Student: How can a small protein grip an exposed strand edge, where backbone groups need hydrogen bonds and charged side chains sit beside greasy ones? That is the problem on this DUF3455 domain-containing protein from Beijerinckiaceae.

Target: MKTTAAFAGLAALALTAQAAPAQDALSPPPGSNLLLEAHAQGVQVYVCTKKENGFVWVLDGPAAALFNAKGREIGTHGKGPMWTLADGSAIVGELVAKQDAPDKGSIPWLLLKVKSHTGTFGTLTNAETVRRIDTEGGVAPPDGCDEPNQGDIARIRYSAMYQFYGQ

Starting minibinder: MIIPMEFETKKGIFYLLYDPDKKPSSAAGAIFYDDDGELKAEPAKDFFGNPKEPTEEDIELAKRLFR

Computed backbone of the complex, before any changes:
Amino acid sequence: MKTTAAFAGLAALALTAQAAPAQDALSPPPGSNLLLEAHAQGVQVYVCTKKENGFVWVLDGPAAALFNAKGREIGTHGKGPMWTLADGSAIVGELVAKQDAPDKGSIPWLLLKVKSHTGTFGTLTNAETVRRIDTEGGVAPPDGCDEPNQGDIARIRYSAMYQFYGQ
Amino acid sequence: MIIPMEFETKKGIFYLLYDPDKKPSSAAGAIFYDDDGELKAEPAKDFFGNPKEPTEEDIELAKRLFR
């Protein structure tokens, strides 16, 4: 009885067994250092919007508070996407890669590059990369967007970990 | 997992507790289908934890969300 070839032994399956963990596509650049890790608590904001093929809940952006490991609020996260810390430093990100979260109700995990730096000198001044991981919630409503609801706003609770990297 | 949702509409603001792993939602929410398939409306909490009574508009939206 040959169980080997049908399962782990096939060359194609061996190649898939070498597939990186779910976070490999989201790895920060080699040599970058973790500058800050912040928990976000807030909402993803969607607007019911008319499209050529019907009506869609379109993401307008996040509105969230950022907390350190001790649970102290240290900043905010909003449309842009933009992260602003209490020390005055702020960045705007641009999506590089995404990966589905493990749970159906959770928004994807992301890798973003920093597109611009604003504000005053602070922790985010040297940030060049942002990861969003460990997401919970935030997905658009599965229905409820049609012509009578055009322009309606849905605020969907989410949490996530944001990691900021730089040289 | 239970995902709190707030909807700002032309008819007002209402709230829903959504469970994507169940259909209908069985979380402690304002609007859900019970085990017999009946739509129920119960007091729930808004984003700030305040009790809120579901409205007809809340019920109507839930019917669309869980069809």

Tutor: All structures and outcomes here are computed, not measured. The binder's first strand pairs with the target's backbone at Ile153, Arg155 and Arg157. Its Met5 and Phe7 rest against the target's Pro141, while its loops approach the target's loops.

Student: Would D46G with K52R be worth keeping?

Tutor: Yes, predicted binding improves. Neither position holds a steady target contact before or after, so any effect is probably indirect. Binder Phe48 gains packing on target Pro141, while binder Met1 leaves target Asp103. Both replacements carry forward.

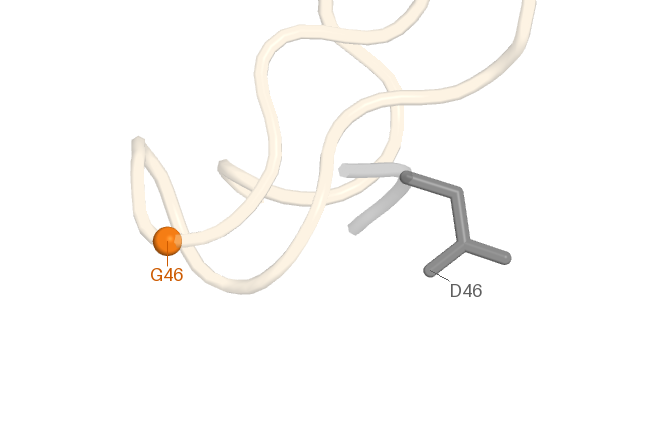
D46G, with the old binder overlaid on the new pose and no target residue near enough to draw; close-ups use gray for old side chains, orange for new and blue for the target. The close-ups each come from a single predicted structure, whose polar contacts are dashed; the text goes by what most predictions agree on, which may be fewer bonds.

Student: Would F7W with F48W leave binding unaffected?

Tutor: No, predicted binding drops sharply. Binder Phe7 packs against the target's Trp57, Pro141 and Ala154; tryptophan gives these up to hydrogen-bond with Asp152. Binder Trp48 keeps its predecessor's contacts, so I suspect the lost nonpolar fit at position 7.

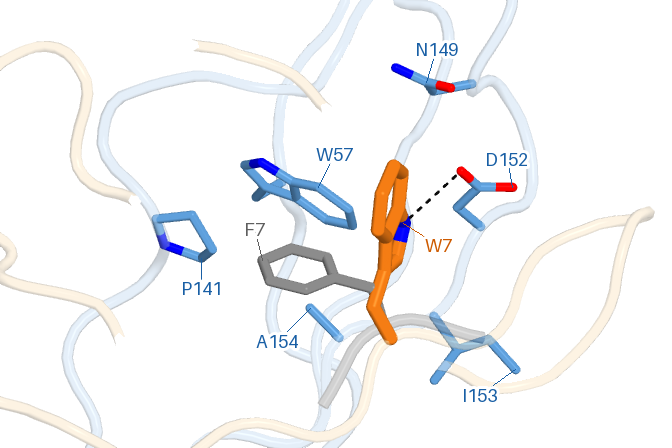
F7W beside target Trp57, Pro141, Asp152 and Ala154.

Student: Would M1E, K10P and F47W disrupt binding?

Tutor: Yes, severely in the prediction, leaving no reliable pose. Glutamate would put a like charge where binder Met1 touches target Glu136, and proline could constrain the loop following the binder's strand. Neither suspicion is tested separately.

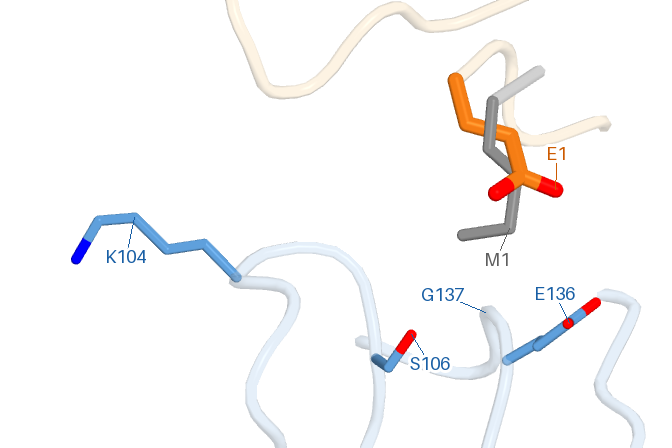
M1E near target Lys104 and Glu136.

Student: Is the T9V mutant a poorer binder than the best design so far?

Tutor: Yes, it is predicted to be far poorer, with uncertain placement. Binder Thr9 lies against target Asp152. Valine swaps its hydroxyl for a methyl, suggesting that polarity matters beside this carboxylate.

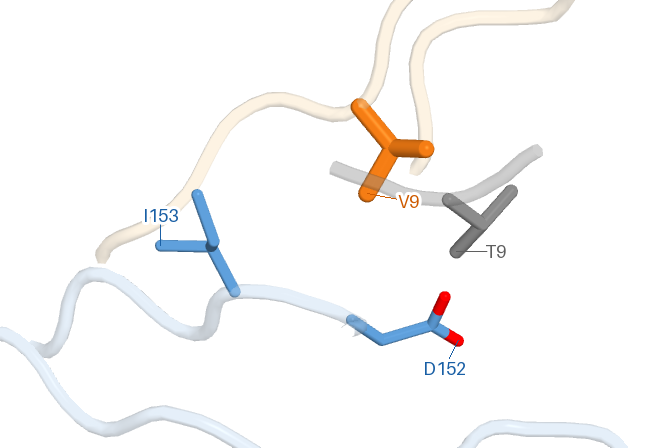
T9V overlaid on the earlier pose, beside target Asp152 and Ile153.

Student: Do P20A and F66R make it weaker?

Tutor: Yes, much weaker by prediction. Alanine loses binder Pro20's packing on target Lys104 and Gly105, perhaps by being too small. Position 66 loses a glancing touch on target Arg157, and binder Phe48 leaves target Pro141.

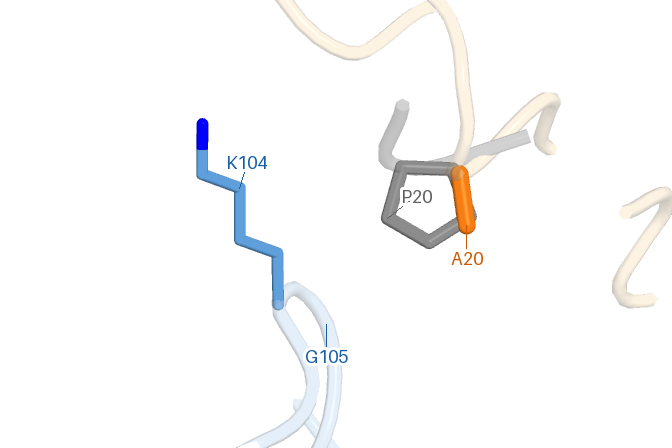
P20A beside target Lys104 and Gly105.

Student: Is I3F with K10E worth adopting?

Tutor: No, computed binding declines steeply, and no dependable pose emerges. A ring may crowd the spot where binder Ile3 meets target Gly105 and Gly137, or the binder's new glutamate may repel target Asp152.

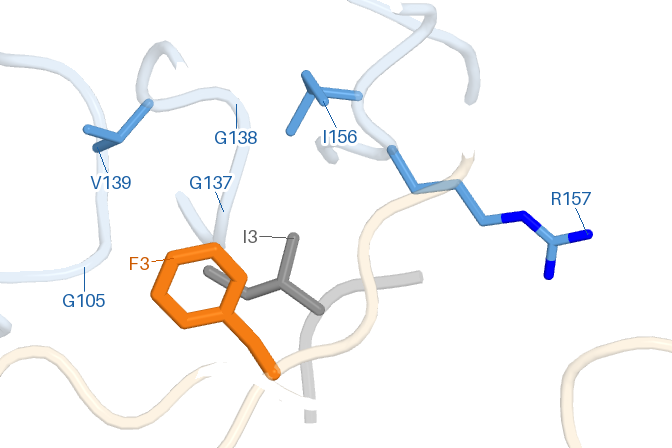
I3F near target Gly105 and Gly137.

Student: Is binding unchanged by M5I with K10Y?

Tutor: No, it is expected to fall a long way, with the pose unresolved. Flexible binder Met5 fits against target Pro141 and Ile156, where branched isoleucine might not. Binder Lys10 only grazes the target, but its replacement could also contribute.

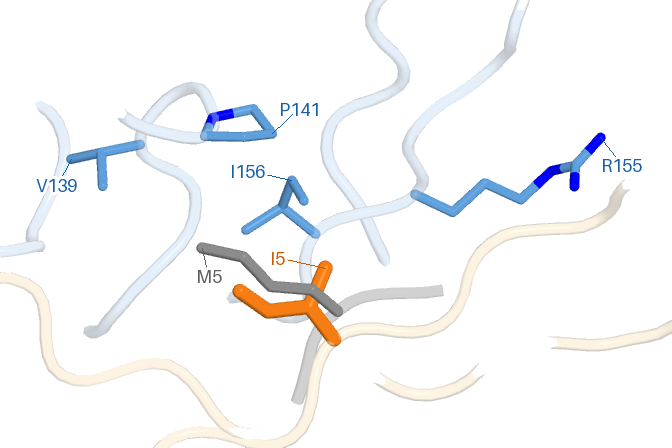
M5I overlaid on the earlier pose, near target Pro141 and Ile156.

Student: Would K23P disrupt binding?

Tutor: No, it enhances predicted binding and is kept. Neither side chain steadily touches the target, though binder Glu6 gains packing on target Arg155. Proline may stiffen the binder's loop in a useful shape.

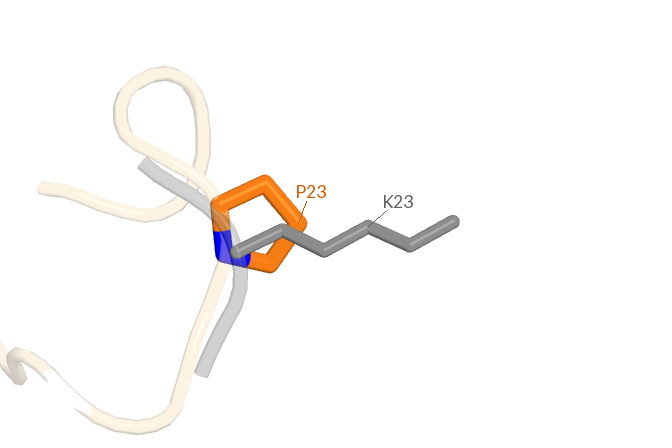
K23P, with no target residue near enough to draw.

Student: Is the mutant with E8Q and D34F a poorer binder?

Tutor: No, it is modelled as better, and both stay. Binder Gln8 retains backbone pairing and packing with target Ile153, trading a salt bridge to Arg155 for a hydrogen bond. That charge seems dispensable, perhaps because binder Glu6 already supplies one. Position 34 makes no steady contact either way, and the credit cannot be divided.

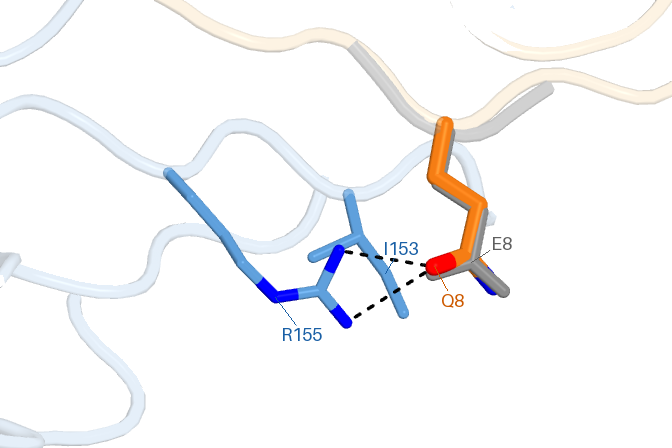
E8Q beside target Ile153 and Arg155.

Student: Do I3L, F7W and Q8M weaken it?

Tutor: Yes, greatly in the prediction, and no trustworthy pose remains. Methionine cannot reproduce binder Gln8's hydrogen bond to target Arg155, and two nonpolar contacts are reshaped. Tryptophan at binder position 7 is again a suspect.

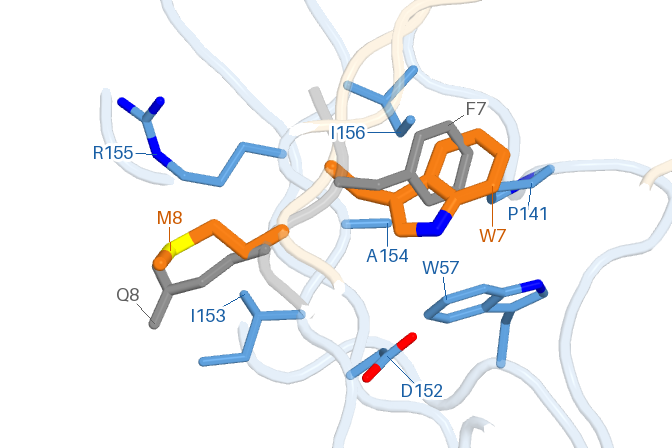
F7W and Q8M near target Trp57, Pro141, Ile153 and Arg155.

Student: Should we keep M1I with G46K?

Tutor: No, predicted binding declines. Binder Ile1 still touches target Glu136 but loses Asp103. Lysine loses binder Gly46's faint contact with target Asp143, and binder Phe48 leaves target Pro141. Either replacement could be responsible.

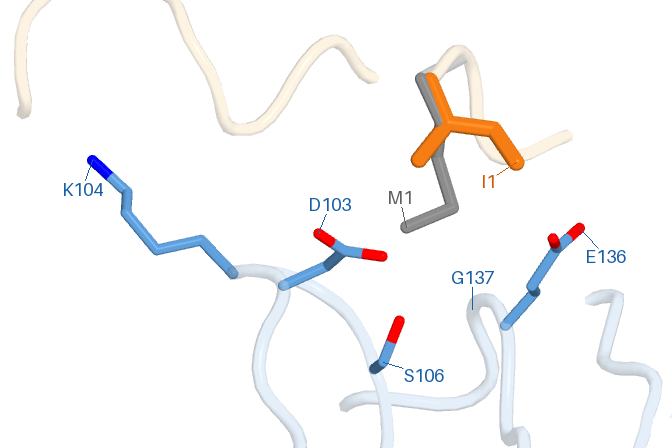
M1I near target Asp103 and Glu136.

Student: Would F7R, P20R and F48E leave binding as it is?

Tutor: No, computed binding plunges, despite the binder's arginines forming salt bridges with target Asp152 and Asp103. Binder positions 7 and 48 both lose target Pro141, and binder Glu48 sits near the like-charged target Asp143. Exposed ion pairs apparently cannot repay those costs.

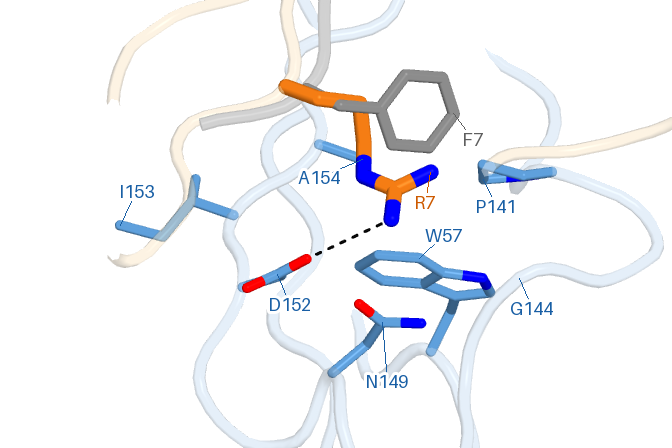
F7R near target Trp57, Pro141, Asp152 and Ala154.

Student: Does F48V alone disrupt binding?

Tutor: Yes, predicted binding suffers. Binder Phe48 covers target Pro141, Pro142 and Asp143, whereas valine merely brushes Asp143. Proline rings pair well with aromatic faces, which probably explains the loss.

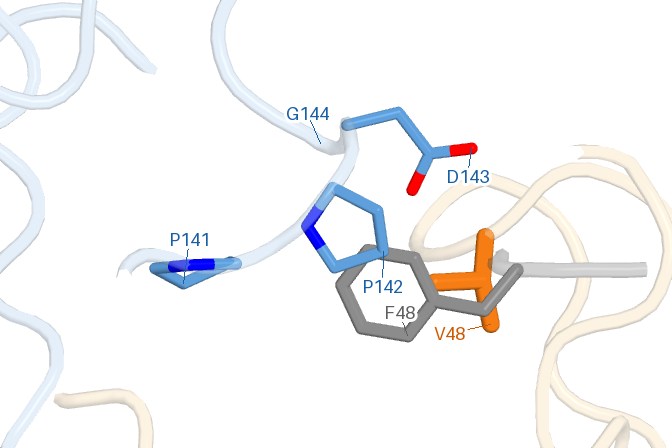
F48V beside target Pro141, Pro142 and Asp143.

Student: Is the P20W, F47W and L65Y mutant poorer than the best design so far?

Tutor: No, it is predicted to bind better, and all three are kept. Binder Trp20 retains target Lys104 and Gly105 and adds Val139 and Pro142. Binder Trp47 extends from target Gly144 onto Pro142 and Asp143, while binder Tyr65 preserves a backbone hydrogen bond to target Arg157. Broader coverage plausibly helps, so F47W's earlier setback may reflect its companions.

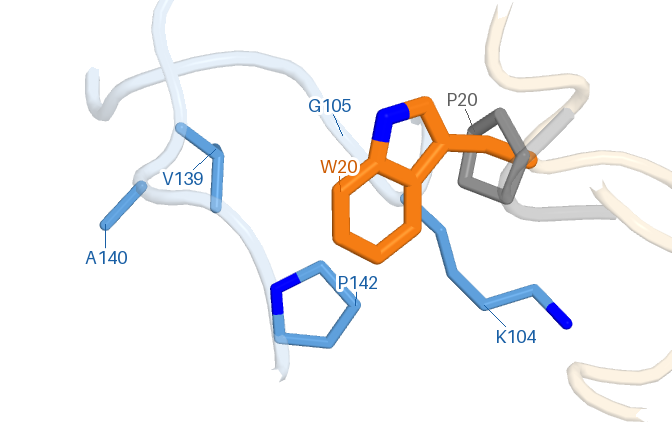
P20W beside target Lys104, Gly105, Val139 and Pro142.

Student: Would M5F, E6G and Q8L make it weaker?

Tutor: Yes, far weaker in the model, with no settled pose. The binder's side chains at 6 and 8 can no longer bond to target Arg155, glycine may loosen the strand, and phenylalanine may fit poorly against target Ile156.

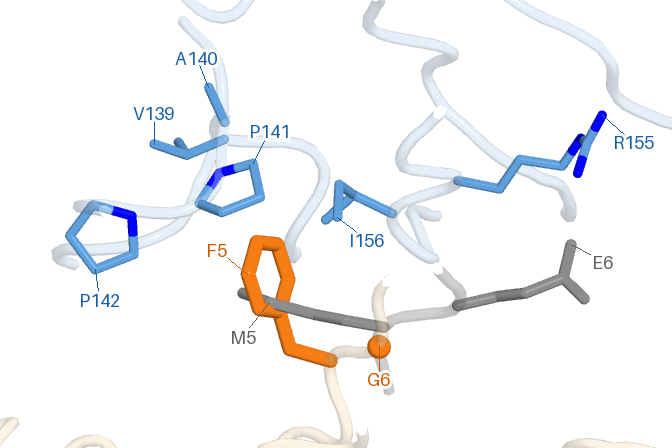
M5F and E6G overlaid on the earlier pose, near target Pro141, Arg155 and Ile156.

Student: Are M1W, P4I and F7M worth adopting?

Tutor: No, expected binding falls heavily, and the placement is doubtful. Binder Pro4 pairs with target Arg157 and may help shape the strand, while methionine removes the ring facing target Trp57. Added bulk near target Glu136 could matter too.

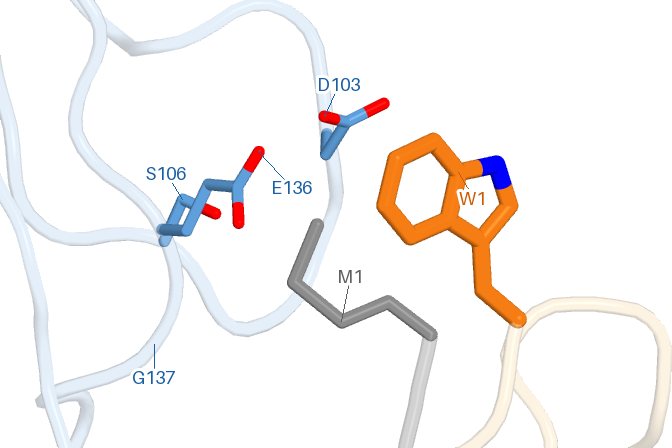
M1W overlaid on the earlier pose, near target Asp103 and Glu136.

Student: Is binding unaffected by M1Q, E6F and K10P?

Tutor: No, it is predicted to drop greatly, without a credible pose. Phenylalanine forfeits binder Glu6's salt bridge to target Arg155, and proline cannot reproduce binder Lys10's side-chain bonds to the target backbone at Pro148 and Gln150. The individual costs are unknown.

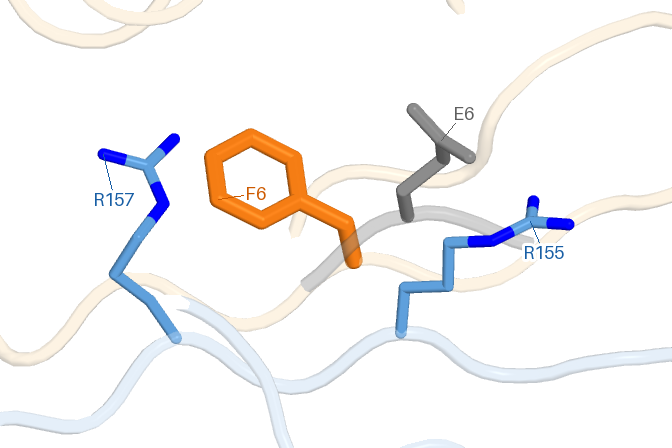
E6F beside target Arg155 and Arg157.

Student: Which design comes out best overall?

Tutor: The one combining E8Q, P20W, K23P, D34F, D46G, F47W, K52R and L65Y. Its modelled interface is confident, and its predicted binding far exceeds the starting design's.

Final sequence: MIIPMEFQTKKGIFYLLYDWDKPPSSAAGAIFYFDDGELKAEPAKGWFGNPREPTEEDIELAKRYFR

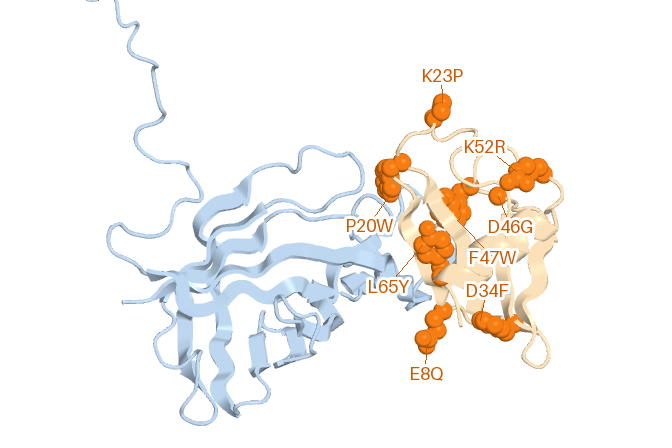
The final complex, with the target pale blue, the binder pale orange and side chains that differ from the start as orange spheres.

Student: So what does this target want from a binder?

Tutor: The predictions favor a strand pairing through binder positions 4, 6 and 8 with target Arg157, Arg155 and Ile153. They favor the binder's Met5 and Phe7 against the nonpolar patch around target Pro141, its Glu6 and Gln8 as polar partners for target Arg155, and its Thr9 and Lys10 near target Asp152 and Gln150.

Around that strand, they favor tryptophans at binder positions 20 and 47 covering target Pro142, and proline at binder position 23. They disfavor removing binder Thr9's hydroxyl, shrinking binder Phe48 to valine, and trading nonpolar packing for charges. Replacements along the strand look risky, though most come in combinations, so the evidence supports the arrangement more firmly than each residue in it.